The site to be bound on this bacterial DUF3307 domain-containing protein poses a mixed chemical problem. Its helices carry greasy and aromatic side chains, while the adjoining loops expose polar backbone groups, and a binder has to meet both at close quarters.

The target sequence is: MHWIYAHFIGDYIIQNDWMANNKKSSPWPAMVHALVYLIPFLFCPLTWWQILFIGLQHYIQDRSSFVHQFLLLKGSAKFASAPYAPWSLILTDNIFHILWIALVASSTGY

The starting binder, a nanobody, is: DVQLQASGGGSVQAGGSLRLSCVASQNLDLFRHLGWYRQVPGSQRERVALIQLGGIDYAGSVEGRFTISRDNAKNSIYLQMNNLKPEDSAVYYCRAIGFLDYWGQGTQVTVSS

A model of the two together, with the target as the first chain:
Amino acid sequence: MHWIYAHFIGDYIIQNDWMANNKKSSPWPAMVHALVYLIPFLFCPLTWWQILFIGLQHYIQDRSSFVHQFLLLKGSAKFASAPYAPWSLILTDNIFHILWIALVASSTGY
Amino acid sequence: DVQLQASGGGSVQAGGSLRLSCVASQNLDLFRHLGWYRQVPGSQRERVALIQLGGIDYAGSVEGRFTISRDNAKNSIYLQMNNLKPEDSAVYYCRAIGFLDYWGQGTQVTVSS
Repeated sequence: MHWIYAHFIGDYIIQNDWMANNKKSSPWPAMVHALVYLIPFLFCPLTWWQILFIGLQHYIQDRSSFVHQFLLLKGSAKFASAPYAPWSLILTDNIFHILWIALVASSTGY
Repeated sequence: DVQLQASGGGSVQAGGSLRLSCVASQNLDLFRHLGWYRQVPGSQRERVALIQLGGIDYAGSVEGRFTISRDNAKNSIYLQMNNLKPEDSAVYYCRAIGFLDYWGQGTQVTVSS
């Protein structure tokens, strides 16, 4: 399985409202999400180190305000606000996850 | 340290059969993906057959002709290649993905018409 499919399965098919709505306010939903997010990656041709780095980055980003802060710092405050939010934040969050996985998987990504 | 030793290559006429073997220096259960790749000079390595979580996966060009198998007692994976064609001529590599990404040395397969 290509890792792009694993990412979307982990973030949209497996993730529920409890994980999505509570992962910034509590470490437990974020940890559960990161662990179950990794399940589809077990079907990808990735090393255990690559899976670890994918999971760690996903947890750290989901617990943080990094995506919102990035949009503010680059001068996209209107894009980070209504009516584009929350979709602007969701889209930007996915892009950062995908870019990280592309970097991590570059040595073994067939 | 993980080592993979591939063997069983050789020359055969079209329609013939060969069986490739790859012996690992460690237990096969340590690996997430086990399989065979092949490379024609001037091209990238291409997937031939994999044993992975979710089952066995074959390249479309070899499906029905090639069979991958494993023997945990011998720490070995095999590729049974039947009805060989000239386009199957390549260097065949075994690969194991575990803690790191491990490759064996190649074994040449040559199919003459």

Nanobody residues are numbered sequentially along the chain, and its binding loops are CDR1, CDR2 and CDR3. Every structure and every change in binding here comes from computation, with nothing measured.

The first design makes the CDR3 substitution I97D, which is predicted to reduce binding sharply. The isoleucine rests against target P45, L46 and T47, whereas the variant cannot be placed reliably. A charged carboxylate probably pays dearly to shed water beside this largely nonpolar stretch, so I97 stays.

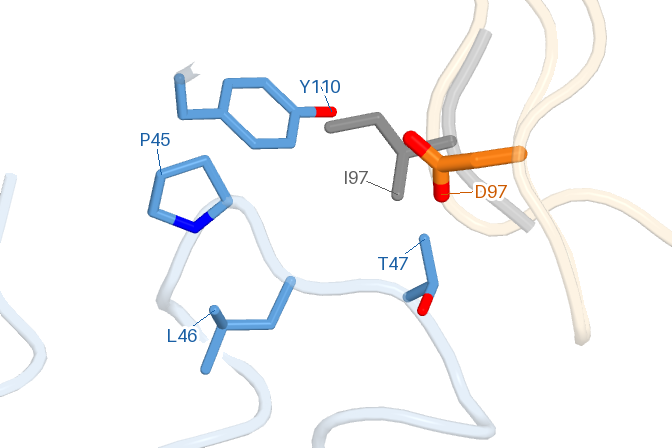
I97D beside target P45, L46 and T47, with the old side chain gray, the new one orange and target residues blue. In every panel, a dashed line is a polar contact in that particular model; the description keeps to bonds found in a majority of the models.

With R32Y in CDR1 and F99Q in CDR3, predicted binding goes down. Binder R32 hydrogen-bonds to the backbone of target L42, C44 and L46 and lies against L42, W48 and I51, while binder F99 meets target W49. Arginine suits exposed carbonyls and phenylalanine suits an aromatic neighbor, so either loss could matter, but the new pose is uncertain.

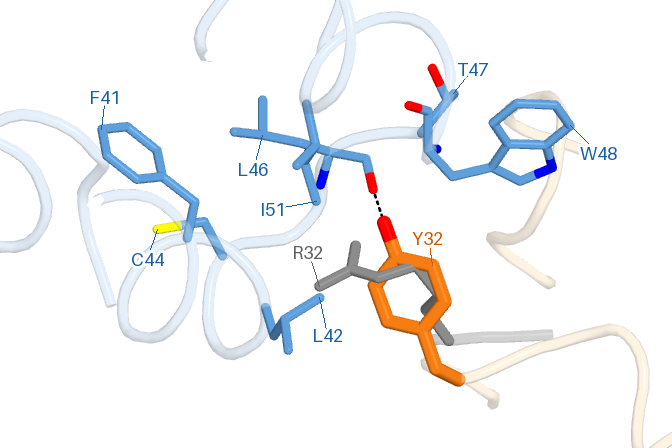
R32Y among target L42, C44, L46, W48 and I51.

The affinity of the CDR3 pair R95V and F99L is estimated to be far lower than that of the starting design. Binder R95 only grazes target T108 and Y110, and leucine replaces the ring beside target W49. No dependable pose emerges, and these modest contacts do not explain so large a drop.

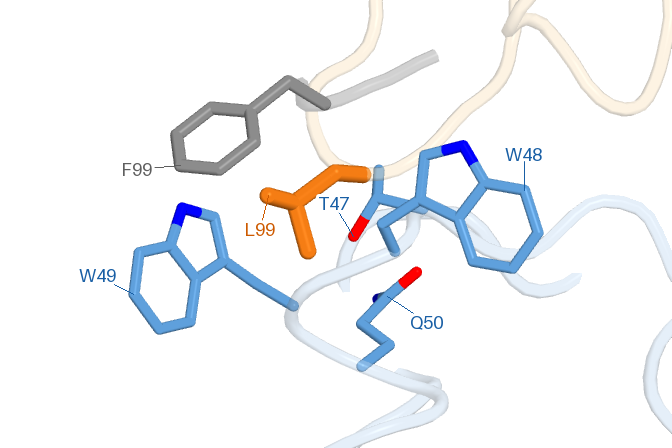
F99L, laid onto the earlier design's pose, near target W48 and W49.

In this model, F99W appears to leave the nanobody better at binding. Where phenylalanine touches only target W49, the larger indole also reaches W48, plausibly burying more nonpolar surface. This becomes the best design so far, and W99 is carried forward.

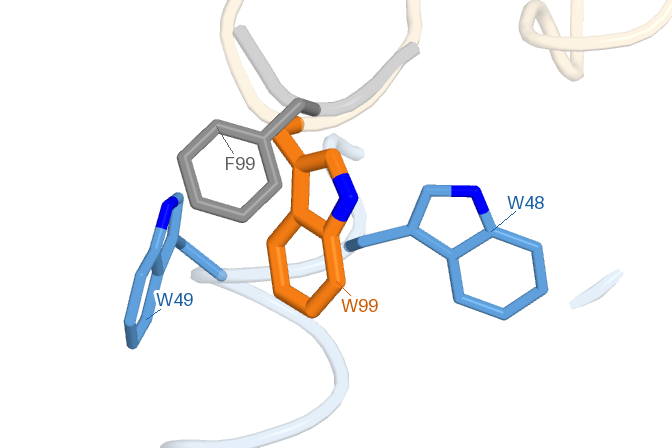
F99W beside target W48 and W49.

In simulations of the complex, the design with R32Y and the CDR3 substitution D101Y binds much less favorably than the best design so far. Binder Y32 still touches target L42 and W48 but hydrogen-bonds only to the L46 backbone. Binder D101 lies against target T108; tyrosine there also reaches P45, T47 and Y110 and bonds to the P45 backbone. Elsewhere, binder W103 gains contact with target Y110, while binder R95 loses a bond it had formed to the target T108 backbone. The lost bonds may outweigh the added packing, though neither substitution is isolated.

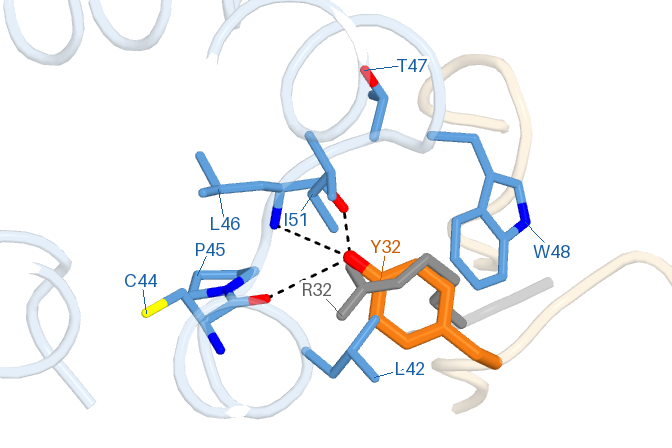
R32Y near target L42, C44, L46 and W48.

Given R95T, I97W and W99F together, the nanobody is expected to bind far less readily. These CDR3 substitutions remove the arginine bonded to target T108, put a bulky ring where isoleucine fits against target P45 through T47, and undo the earlier gain. Crowding is plausible, but there is no trustworthy pose to confirm it.

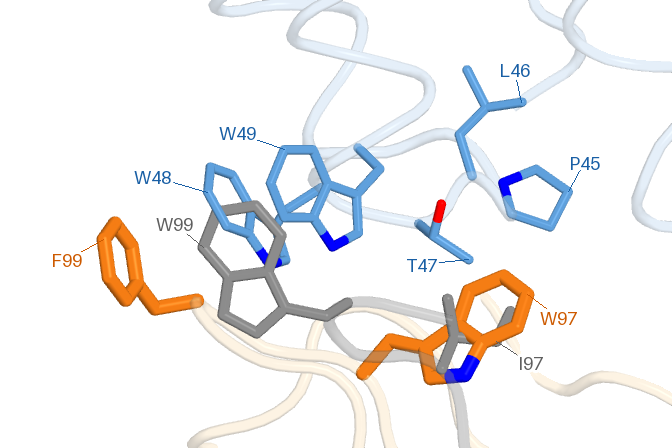
I97W and W99F along target P45 through W49.

The computed effect of R32N, G54D and R95T is to weaken binding greatly. Both backbone-bonding arginines become short polar residues, and a charge replaces the CDR2 glycine that brushes target F43. The shorter side chains probably cannot reach the same carbonyls, although the variant's placement is unresolved.

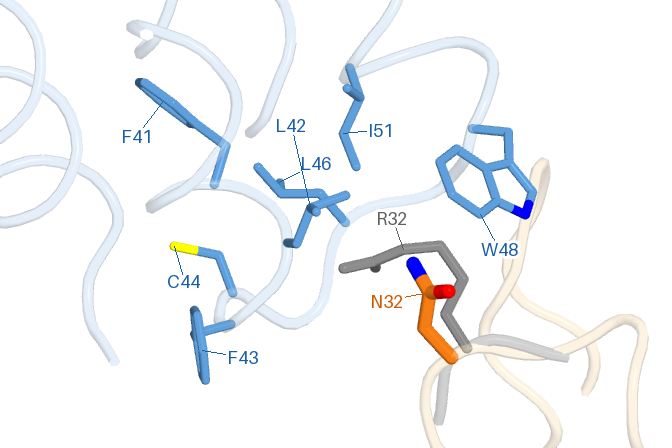
R32N, laid onto the earlier design's pose, near target L42, C44 and L46.

With R95Q, I97T and L100F, modelled binding falls. Binder Q95 has no lasting contact, T97 keeps target T47 but lets go of P45 and L46, and binder D101 leaves target T108. Binder F100 settles against target W49, which leucine only skimmed, but this apparently fails to repay the losses along CDR3.

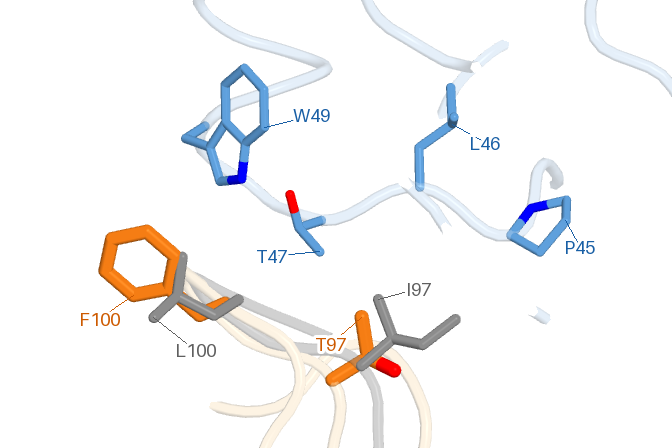
I97T and L100F beside target P45, L46, T47 and W49.

For R32F with D101T, estimated affinity is far below that of the best design so far. Phenylalanine's side chain cannot donate hydrogen bonds to the target backbone, and threonine replaces the carboxylate beside target T108. Without a credible pose, their shares of the loss remain unknown.

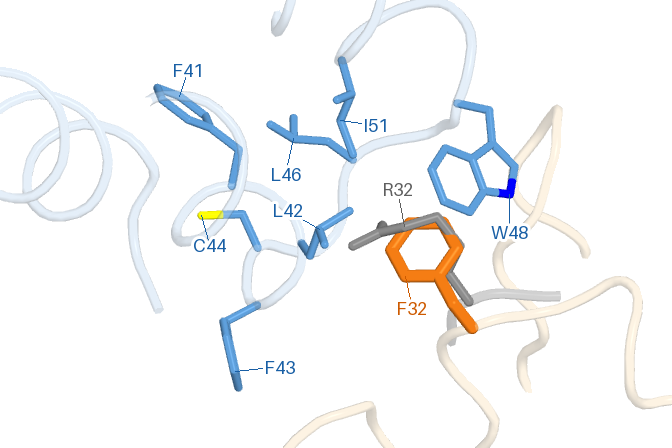
R32F among target L42, C44, L46 and W48.

L53N, in CDR2, appears to make the modelled nanobody a poorer binder. Leucine covers target L42 and F43, whereas asparagine holds no persistent contact. As a lone substitution, it gives fairly direct evidence that this helical patch prefers a hydrophobic partner.

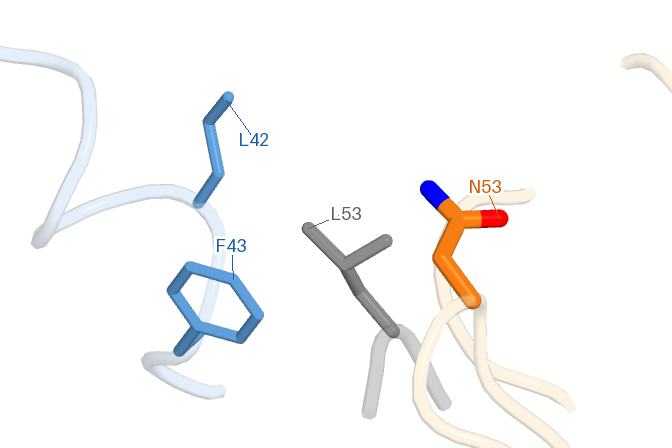
L53N beside target L42 and F43.

In simulations, the W99L design binds about as favorably as the best design so far. Leucine keeps target W49 but gives up W48, and binder R32 slips off target I51. Reaching W48 therefore cannot fully explain tryptophan's advantage over phenylalanine, and an aromatic ring seems optional here. W99 is retained.

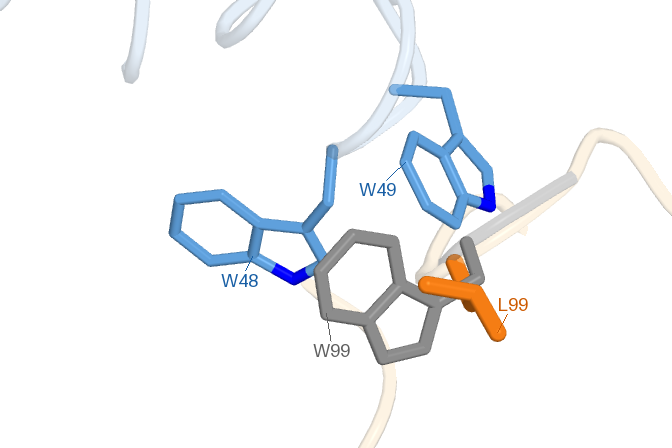
W99L beside target W48 and W49.

Carrying R32Y and W99V, the nanobody is predicted to bind much as before. Binder Y32 again touches target L42 and W48 and bonds only to the L46 backbone, while V99 meets both target tryptophans. Binder H33 trades contact with target P45 for F43 and gains a bond to the L42 backbone, and binder R95 loses its bond to target T108. The histidine may be compensating, so R32 is replaceable in some settings. Neither substitution is kept.

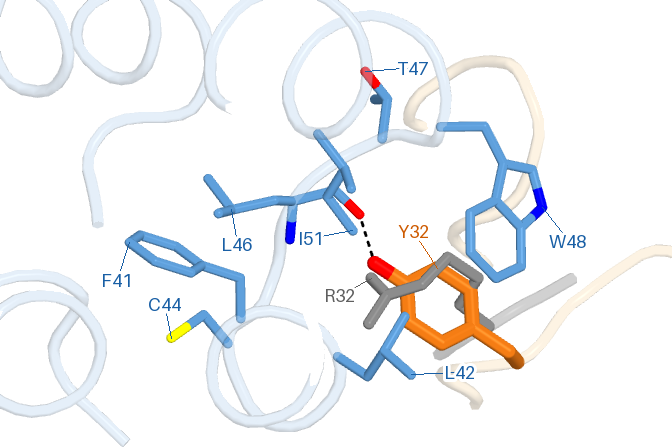
R32Y near target L42, L46, W48 and I51.

Combining R32Y, W99R and L100G reduces computed binding severely. The design puts a charge where tryptophan meets target W48 and W49, and strips the neighboring leucine of its side chain. No convincing pose results. Since tyrosine is tolerated alongside V99, the arginine is a reasonable suspect, though unproven.

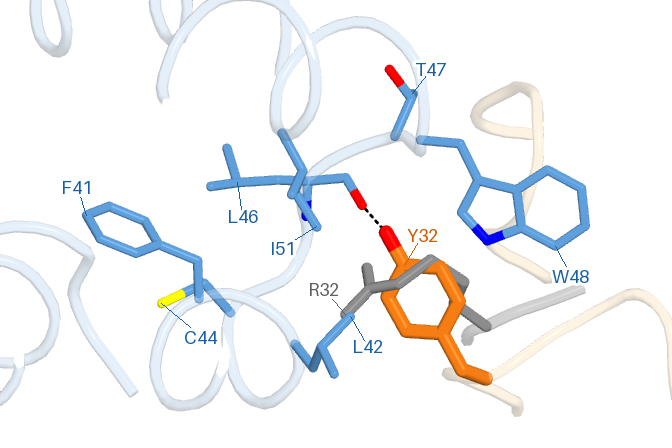
R32Y with target L42, C44, L46 and W48.

With L30G, G98D and W99L, predicted binding drops. Glycine ends the glancing contact of binder L30, in CDR1, with target W48. Binder D98 preserves G98's backbone-to-backbone bond with that tryptophan and adds further hydrogen bonding to it, while L99 touches only target W49 and binder R32 leaves target I51. Because W99L alone is neutral, a looser CDR1 or the cost of desolvating aspartate may be responsible.

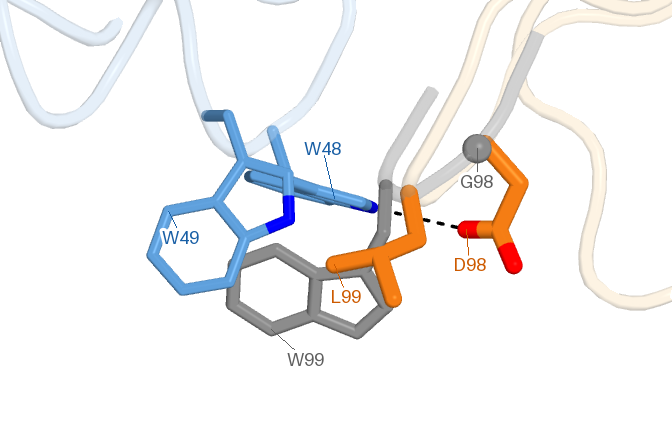
W99L and G98D beside target W48 and W49.

The design with L34M, Q52Y and L100G has a higher estimated affinity than the best design so far. In CDR2, Y52 lies against target F43, where glutamine had no stable contact. Binder position 34, in CDR1, stays off the interface, and G100 only brushes target T47. Framework Y37 gains a bond to the target Y110 backbone, binder R95 shifts its backbone bond from target T108 to G109, and binder R32 leaves target I51. The new aromatic contact is an appealing explanation, but it is not isolated. All three substitutions are carried forward.

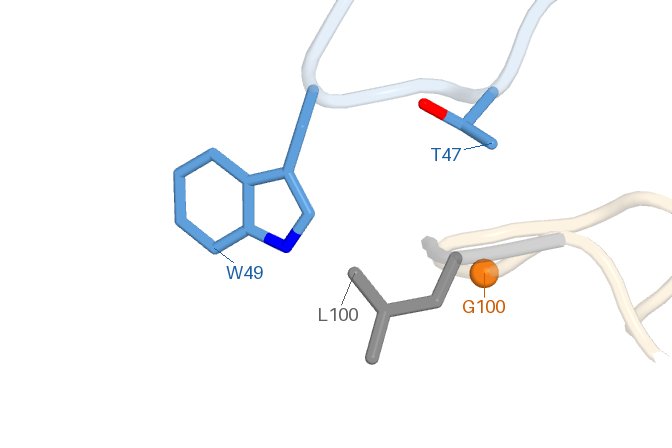
L100G near target T47 and W49.

In the model, H33F in CDR1 and L53F in CDR2 leave the nanobody better at binding. Binder F33 keeps histidine's packing against target F43, C44 and P45, while giving up its bond to the F43 backbone. Binder F53 covers target L42 and F43 as leucine did, and binder R95 returns from target G109 to T108. Together the rings probably cover this greasy patch more fully, and both are kept.

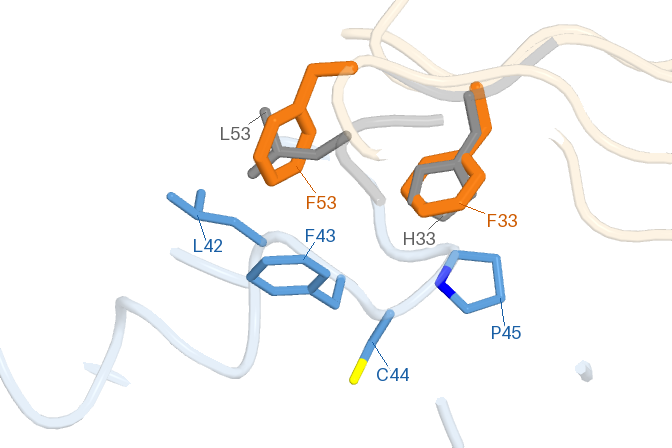
H33F and L53F beside target L42, F43, C44 and P45.

This is the best design overall, carrying H33F, L34M, Q52Y, L53F, F99W and L100G. It is predicted to bind far better than the starting nanobody, with moderate confidence in the modelled interface.

Its sequence is: DVQLQASGGGSVQAGGSLRLSCVASQNLDLFRFMGWYRQVPGSQRERVALIYFGGIDYAGSVEGRFTISRDNAKNSIYLQMNNLKPEDSAVYYCRAIGWGDYWGQGTQVTVSS

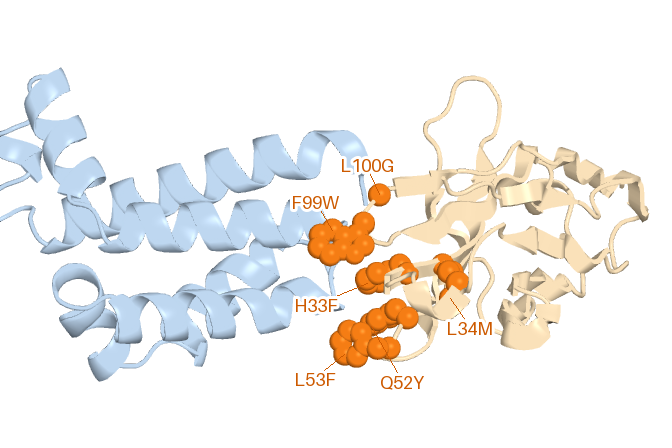
The whole final complex, with the target pale blue, the binder pale orange and side chains that differ from the start as orange spheres.

The predictions favor a binder that combines hydrophobic cover with hydrogen bonds to the target's backbone. Around target L42 through P45, they favor aromatic side chains at binder positions 33, 52 and 53, although these arrive in combinations. In CDR3, they favor isoleucine at 97 against target P45 through T47, glycine at 98 bonded to target W48, and a nonpolar residue at 99 against target W49. Tryptophan serves there, leucine does about as well, and phenylalanine does less well.

For polar contacts, the predictions favor binder R32 at the backbone of target L42, C44 and L46, with binder R95, Y37 and D101 near target T108 through Y110. Replacing R32 breaks even at best, and every design replacing R95 or D101 fares worse, though always alongside other substitutions. They argue against polar or charged replacements at the binder's hydrophobic positions 53, 97 and 99, and against assuming that an added contact or hydrogen bond is itself a gain.